The target is a bacterial DUF2442 domain-containing protein.

Target sequence: MVRVRSVEIEPNFHLRLTFTNGETRCFDMRPYLDLPVFRRLRDPAFFALAHVEYGTVVWPGAIDIAPETLYERSMAVVRTETSHHA

Starting nanobody, numbered sequentially along the chain: QVQLVESGGGLVQAGGSLRLACIASGRIPSNVLMAWFRQAPGKEREFVAAIGWSKDKTYYGESVKGRFTISRDNAKNTVYLQMNRLKPEDTAVYFCAALQRGIEDDNGGARNSFWGQGTQVTVSS

This is the structural model for those sequences.
């Protein structure tokens, strides 16, 4: 079972995620911001509080999203080349 | 693990200033986001400000932007919140938190977030 190992914030409500299987993926949170549980994330400063707990992405106030959703709905980042020297 | 202790709270008149400090005991991982939250009686906990432990990105809640400044001193394992032009609406218990954005090793410190016990700030009109 894949879990999130790290999260970074990218513009336009995107998350850059690394998973326990070694993949780096980019997740667009925008389709989810209309859900009541995620409406506070529309504030970019609050969105930036994303952190990792229990193998997924969490925000303060027990706001989380399933790691399966993060993995299955994200797009693979083509590689290592750019992040190797960032 | 990491323990966080806030200090610097107190009573101040509207228009005044206070500086809060959050001192960490133990190693803070490089990818941690240090943050201040506050909670007034009868209200939900509100985000105030955040700063990266290894990066100089800062974030502010809309109600404090322009009045509060978050900063850090890595050598002292400390994060500060400078609060200027204080208003009675800023009255709250202020909490420091460490939000972990990644796991260094499989069990790299294990706990994902850490919270202090809080310090009271009271702004009188």
């Amino acid at each position: 079972m894949v879990r999130v190992r790290s999260v970074e914030i990218e513009p336009n409500f995107h998350l850059r995620l690394t998973f326990t299987n070694g993949e780096t993926r980019c997740f667009d949170m925008r389709p989810y911001l209309d859900l009541p549980v995620f409406r506070r994330l529309r504030d970019p400063a609050f969105f930036a509080l994303a952190h990792v707990e229990y193998g997924t992405v969490v925000w303060p106030g027990a706001i989380d999203i399933a790691p399966e959703t993060l993995y299955e709905r994200s797009m693979a980042v083509v590689r290592t080349e750019t992040s190797h020297h960032a | 693990q990491v323990q966080l202790v806030e200090s610097g709270g107190g009573l101040v008149q509207a228009g005044g200033s206070l500086r809060l400090a959050c001192i960490a005991s133990g190693r803070i991982p490089s990818n941690v986001l240090m943050a201040w939250f506050r909670q007034a009686p009868g209200k939900e906990r509100e985000f105030v400000a955040a700063i990266g432990w290894s990066k100089d990105k800062t974030y502010y809640g809309e109600s404090v932007k322009g009045r509060f400044t978050i900063s850090r001193d890595n050598a002292k394992n400390t994060v500060y919140l400078q609060m200027n032009r204080l208003k009675p609406e800023d009255t709250a218990v202020y909490f420091c938190a460490a939000l972990q954005r990644g796991i260094e090793d499989d069990n790299g410190g294990a706990r994902n977030s850490f919270w202090g016990q809080g310090t009271q700030v009271t702004v009188s009109s």

All structures and changes in binding described here are predictions, not measurements.

The first variant puts threonine in place of the binder's Leu99, and the predicted effect is much weaker binding than in the starting design, our initial reference. Leu99, in the CDR3 loop, rests against target His51. With threonine, no reliable complex emerges. The shorter, more polar side chain probably cannot supply the same nonpolar surface.

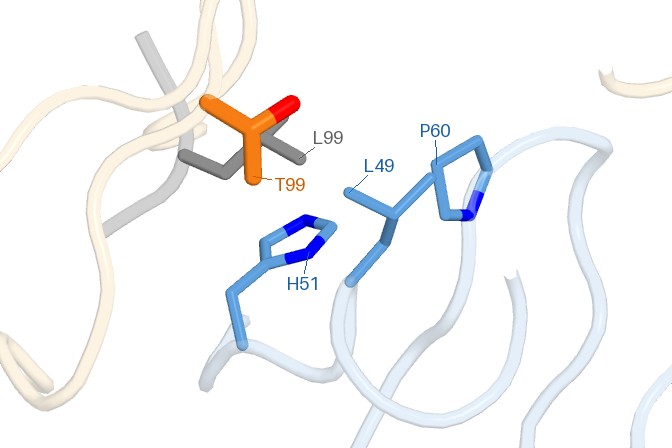
Threonine (orange, new) in place of Leu99 (gray, old), with target Leu49, His51 and Pro60 (blue). These views use one predicted model apiece and draw its polar contacts as dashes; only those that persist from model to model count as bonds in the text.

With leucine in place of CDR3 Asn112, the predicted outcome is a loss in target engagement. Asparagine lies against target Glu53, whereas leucine leans on target Tyr54. A polar amide may be the better neighbor for the acidic glutamate, and Asn112 stays.

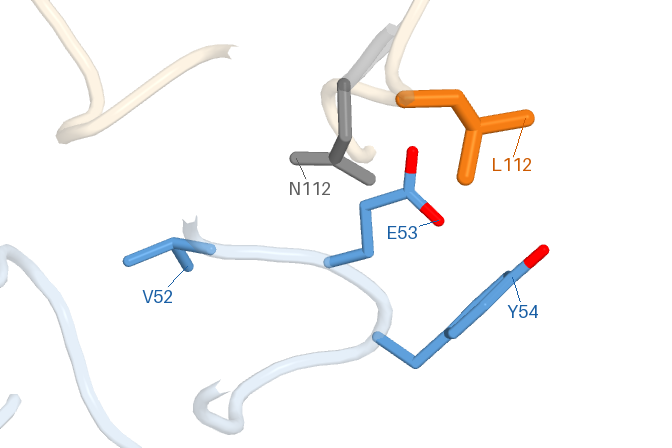
Leucine in place of Asn112, with target Val52, Glu53 and Tyr54.

With asparagine in place of CDR3 Gln100, the binder is expected to gain affinity over the reference. Both residues form the same backbone-to-backbone hydrogen bond with target Val52. The difference appears elsewhere, as binder Asn112 gains a hydrogen bond to the Val52 backbone. Shortening the side chain by one carbon may let the loop settle more snugly. This variant becomes the reference.

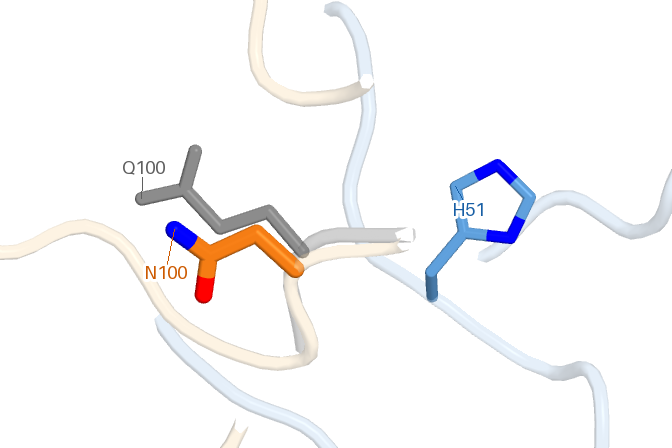
Asparagine in place of Gln100, with target His51.

The variant with glutamate in place of CDR3 Gly102 is predicted to bind more tightly than the reference. Glycine only grazes target Arg5, Ser6 and Val52, while glutamate packs against Ser6. A side chain here adds contact surface and restricts a flexible backbone, and either could help. No salt bridge appears, so there is little reason to credit the charge. Glu102 is carried forward.

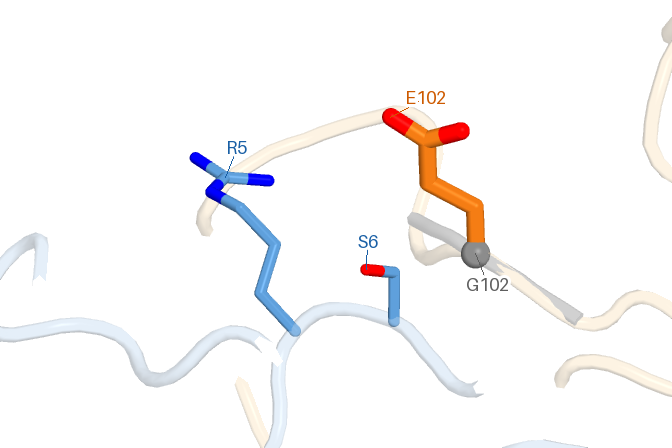
Glutamate in place of Gly102, with target Arg5 and Ser6.

Next comes threonine in place of CDR3 Arg111, and the prediction is reduced binding. Arginine only brushes target Glu53 and Tyr54, and threonine makes similarly faint contact with target Val52. Elsewhere, binder Asn112 loses its hydrogen bond to the Val52 backbone, and framework Phe47 comes away from target Phe46. Arg111, which is kept, may matter mostly through how it positions other residues.

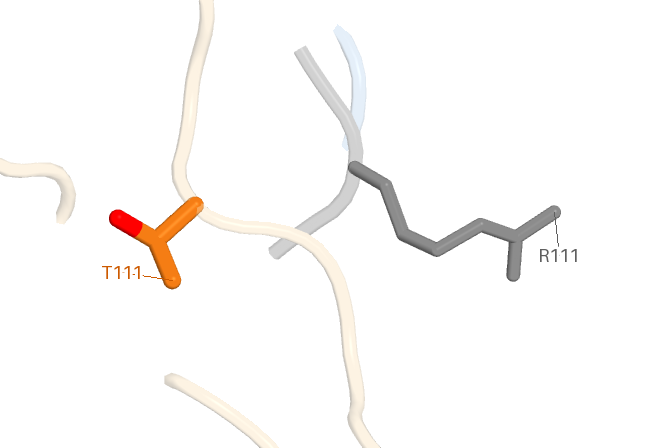
Threonine in place of Arg111, with the earlier binder overlaid on the new pose and no target residue near enough to draw.

When threonine is introduced in place of CDR3 Ala110, modelled binding holds steady. Both residues merely skim target Tyr54, so the added hydroxyl and methyl groups seem to find little to do. The reference keeps alanine.

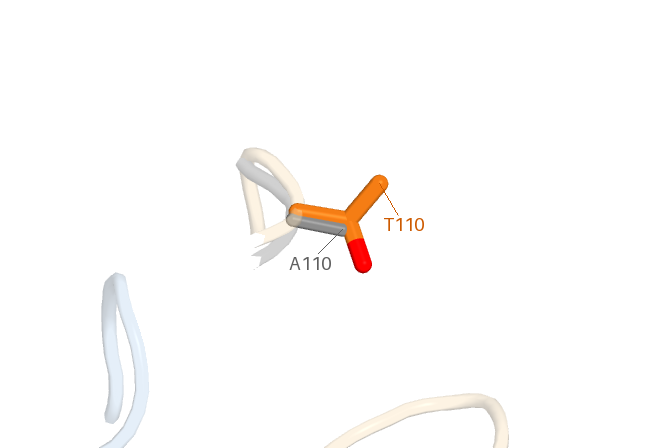
Threonine in place of Ala110, with no target residue near enough to draw.

The next variant combines leucine in place of CDR1 Pro29 with three CDR3 mutations: valine in place of Gly108, aspartate in place of Gly109 and threonine in place of Ala110. The computed effect is stronger binding. Position 29 has no stable contact with the target before or after. Gly108 hydrogen-bonds through its backbone to target Arg3, whereas Val108 packs against target Arg3, Thr20 and Gly55 and pairs its backbone with that of Gly55. Gly109 only skirts the surface, but Asp109 forms a salt bridge with Arg3. Thr110 gains a backbone-to-backbone hydrogen bond with target Tyr54.

Nearby, binder Arg111 now rests on Tyr54. Binder Ile103 trades packing on target Arg5 for packing on target Glu53, and its backbone gains a further hydrogen bond to Arg5. Replacing two glycines plausibly steadies the loop while adding nonpolar contact and a complementary charge. No single mutation can take the credit, and Thr110 made no difference alone. All four enter the reference.

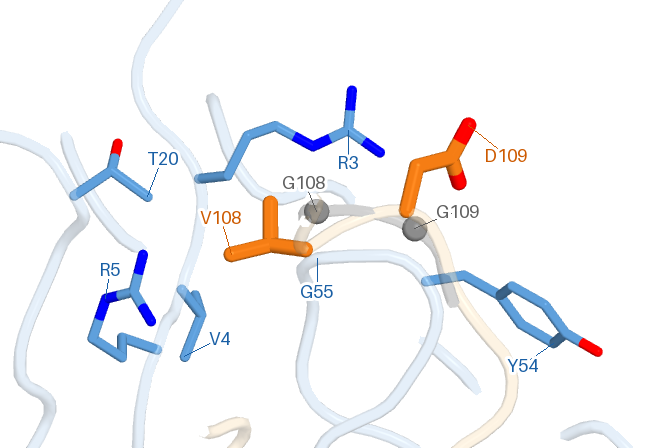
Valine in place of Gly108 and aspartate in place of Gly109, with target Arg3, Val4, Arg5, Thr20, Tyr54 and Gly55.

With tyrosine in place of CDR3 Ile103, the predicted outcome is no change in engagement. Tyrosine preserves the backbone pairing with target Arg5 and the packing on target Val52 and Glu53, though the additional hydrogen bond to Arg5 disappears. It also packs on Arg5 and hydrogen-bonds to the backbone of target Tyr54 and Gly55, while binder Asp106 forms a salt bridge with Arg5. New polar contacts must pay for the water they displace, which may be why this richer interface brings no gain. Ile103 stays.

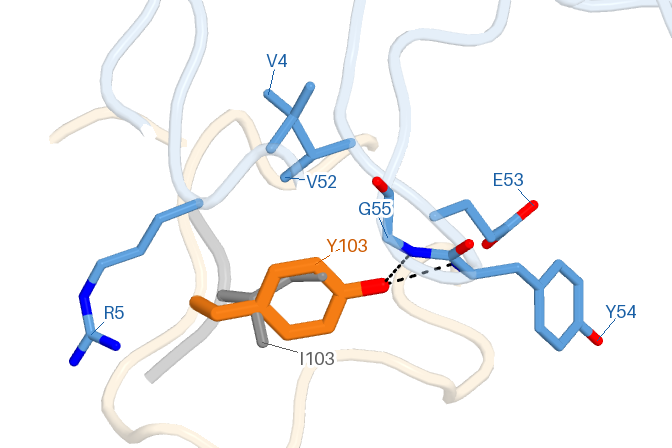
Tyrosine in place of Ile103, with target Val4, Arg5, Val52, Glu53, Tyr54 and Gly55.

With tryptophan in place of CDR3 Arg101, the binder is expected to lose much of its affinity. Arginine pairs its backbone with target Val7, packs against that residue, and hydrogen-bonds to the backbone of target Ala48 and Ala50. The tryptophan variant has no dependable pose. A long, flexible side chain tipped with hydrogen-bond donors suits backbone carbonyls, and a rigid ring probably cannot reproduce that arrangement. Arg101 is retained.

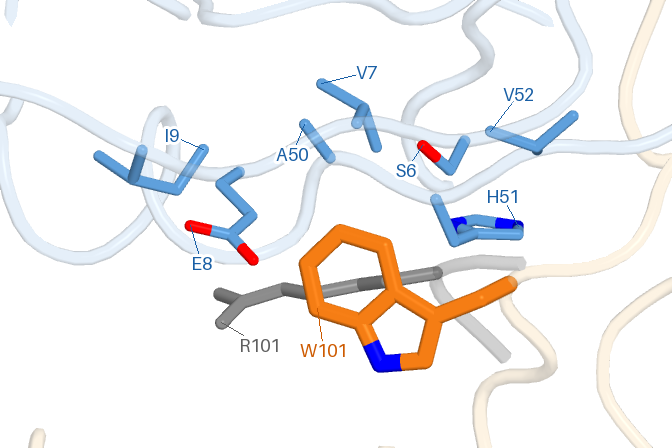
Tryptophan in place of Arg101, overlaid on the reference pose, with target Ser6, Val7, Glu8, Ile9, Ala50, His51 and Val52.

Another variant has valine in place of the binder's CDR2 Gly52 and, in CDR3, aspartate in place of Asn107, proline in place of Val108 and valine in place of Thr110. It is predicted to bind about as well as the reference. Binder positions 52 and 107 make no lasting target contact in either design. Pro108 keeps the packing on target Arg3 and the backbone bond to target Gly55, but no longer packs on Gly55 or target Thr20. Val110 keeps the backbone bond to target Tyr54.

Target Glu8 gains a hydrogen bond from binder Asn31 and a salt bridge with binder Arg101. Meanwhile, Arg101 releases the target Ala50 backbone, and binder Ile103 comes off target Glu53. Gains and losses may cancel, and none of these mutations is kept.

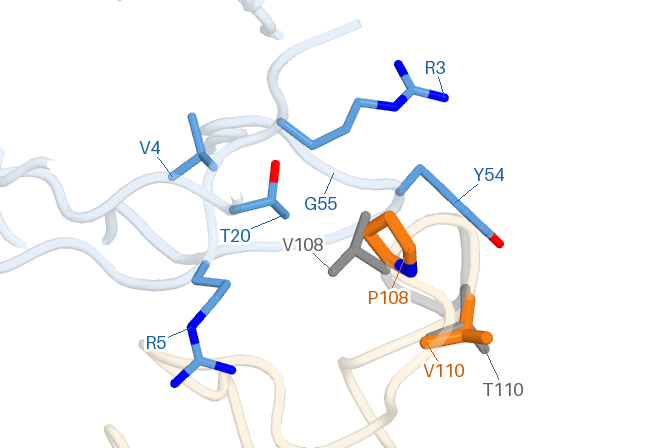
Proline in place of Val108 and valine in place of Thr110, with target Arg3, Val4, Arg5, Thr20, Tyr54 and Gly55.

For serine in place of binder Thr110, the prediction is no effect on binding. The backbone bond to target Tyr54 survives removal of the methyl group. Packing shifts elsewhere, with binder Ile103 moving from target Glu53 to Arg5 and binder Val108 easing off target Gly55, apparently at no net cost. The reference keeps threonine.

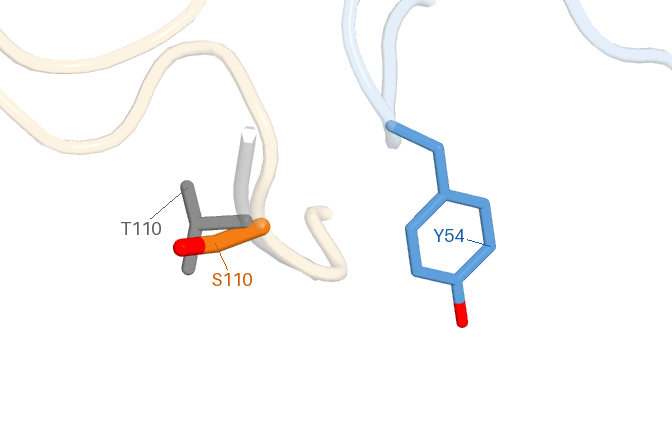
Serine in place of Thr110, with target Tyr54.

When threonine is introduced in place of binder Arg101, modelled binding declines sharply. No convincing pose takes over from arginine's contacts with target Val7, Ala48 and Ala50. Since a small residue fares as poorly as bulky tryptophan, crowding alone is an unlikely explanation. Both lack arginine's reach and positively charged tip, and the reference is unchanged.

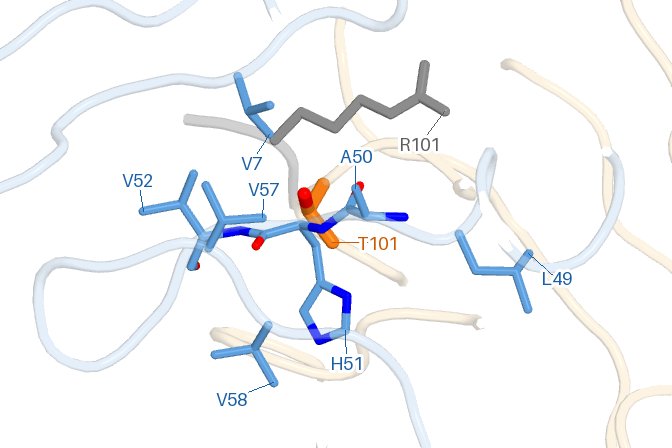
Threonine in place of Arg101, overlaid on the reference pose, with target Val7, Leu49, Ala50, His51, Val52, Val57 and Val58.

The expected effect of aspartate in place of binder Asn100 is much weaker binding. Asparagine pairs its backbone with target Val52, but the aspartate variant cannot be placed with confidence. A backbone contact does not explain such sensitivity to the side chain. Neutral glutamine and asparagine are both accommodated, and aspartate has nearly asparagine's shape, so the negative charge is the probable culprit. Asn100 stays.

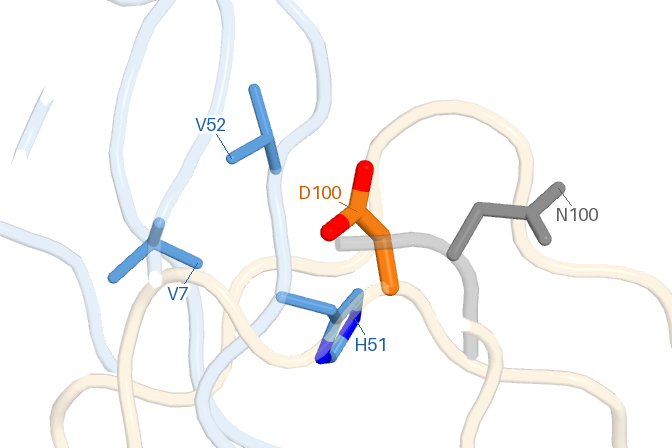
Aspartate in place of Asn100, overlaid on the reference pose, with target Val7, His51 and Val52.

With proline in place of binder Leu99, the predicted outcome is a large loss in engagement. As with threonine, leucine's contact with target His51 gives way to an uncertain pose. Neither replacement has leucine's nonpolar reach, and proline may also distort the backbone leading into CDR3. Leucine is retained.

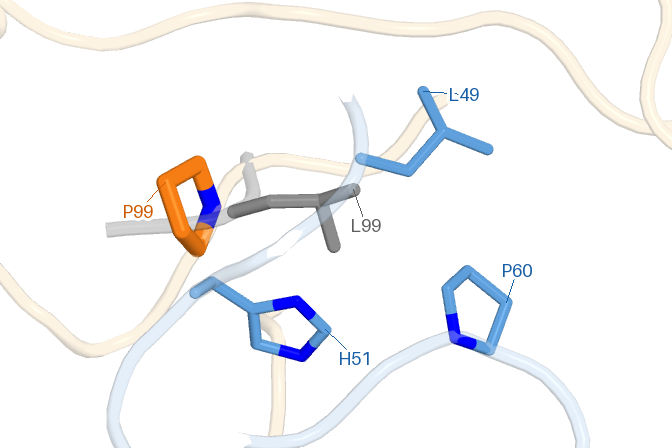
Proline in place of Leu99, overlaid on the reference pose, with target Leu49, His51 and Pro60.

With valine in place of binder Thr110, this time alone, affinity is expected to match that of the reference. Valine has threonine's shape without the hydroxyl and makes the same backbone bond to target Tyr54. Together with the serine variant, this suggests that the position contributes mainly through its backbone. Threonine remains.

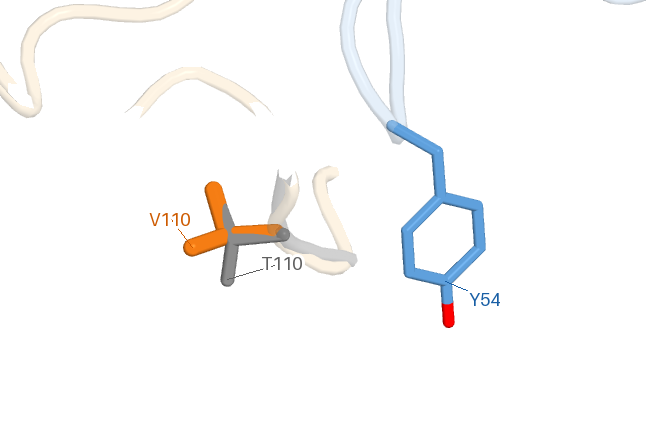
Valine in place of Thr110, with target Tyr54.

The variant with valine in place of binder Ile103 is predicted to bind about as tightly as the reference. The hydrogen bonds to target Arg5 and the packing on target Val52 persist, while contact with target Glu53 is lost. Isoleucine, tyrosine and valine all preserve the Arg5 backbone pairing and the Val52 contact, which may be what matters here. The mutation is not adopted.

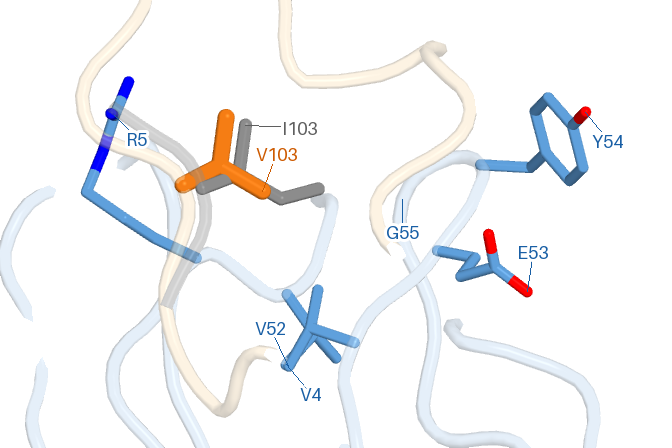
Valine in place of Ile103, with target Val4, Arg5, Val52, Glu53, Tyr54 and Gly55.

For tryptophan in place of CDR2 Tyr59, the prediction is greatly reduced binding. Tyrosine lies against Ala45 and Ala48 on a target helix, while tryptophan finds no stable contact and the binder shifts position. Binder Ile103 also loses a hydrogen bond to target Arg5 and its packing on target Val52 and Glu53. The larger ring probably fits poorly against the helix, with consequences reaching into CDR3. Tyr59 stays.

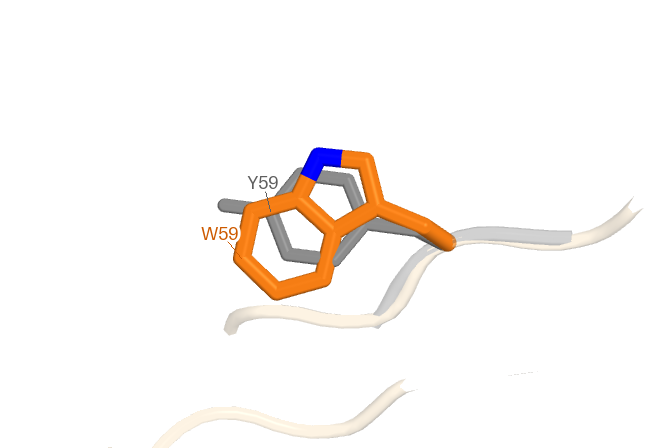
Tryptophan in place of Tyr59, with the earlier binder overlaid on the new pose and no target residue near enough to draw.

When glutamine is introduced in place of binder Glu102, modelled binding holds steady. Both pack against target Ser6, supporting the idea that the advantage over glycine comes from having a side chain and not from its charge. The reference keeps glutamate.

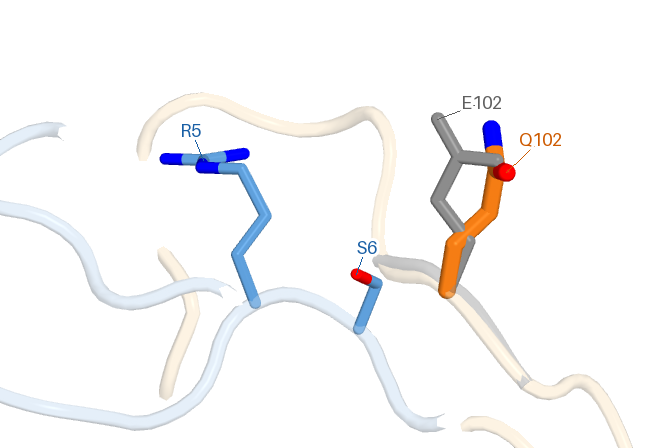
Glutamine in place of Glu102, with target Arg5 and Ser6.

The best design overall is therefore the standing reference, carrying Leu29, Asn100, Glu102, Val108, Asp109 and Thr110. Its interface is modelled with confidence, and it is predicted to bind far better than the starting nanobody.

Final sequence: QVQLVESGGGLVQAGGSLRLACIASGRILSNVLMAWFRQAPGKEREFVAAIGWSKDKTYYGESVKGRFTISRDNAKNTVYLQMNRLKPEDTAVYFCAALNREIEDDNVDTRNSFWGQGTQVTVSS

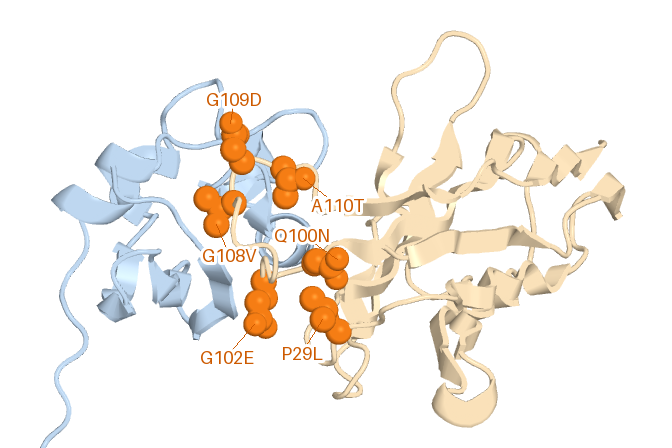
The whole final complex, with the target in pale blue, the binder in pale orange and side chains that differ from the start as orange spheres.

For this target, the predictions favor a CDR3 that makes backbone hydrogen bonds with target Arg5, Val7, Val52, Tyr54 and Gly55, supported by a few demanding side chains. These are leucine at binder position 99 against target His51, a neutral amide at 100, preferably asparagine, and arginine at 101 reaching the backbone of target Ala48 and Ala50. Outside CDR3, Tyr59 suits the target helix at Ala45 and Ala48. Binder Leu33, Phe37 and Phe47 also provide nonpolar contact with target Phe46, Leu49 and Pro60, although they were never varied.

The predictions also favor glutamate or glutamine at binder position 102 against target Ser6, and keeping Arg111 and Asn112 beside target Val52 to Tyr54. Val108 and Asp109 offer packing and an opposite charge to target Arg3, though their benefit is seen only within a group of mutations. Position 103 accepts isoleucine, valine or tyrosine, and 110 accepts threonine, serine or valine. The changes to avoid most are shortening Leu99, placing a negative charge at 100, replacing Arg101 and enlarging Tyr59 to tryptophan.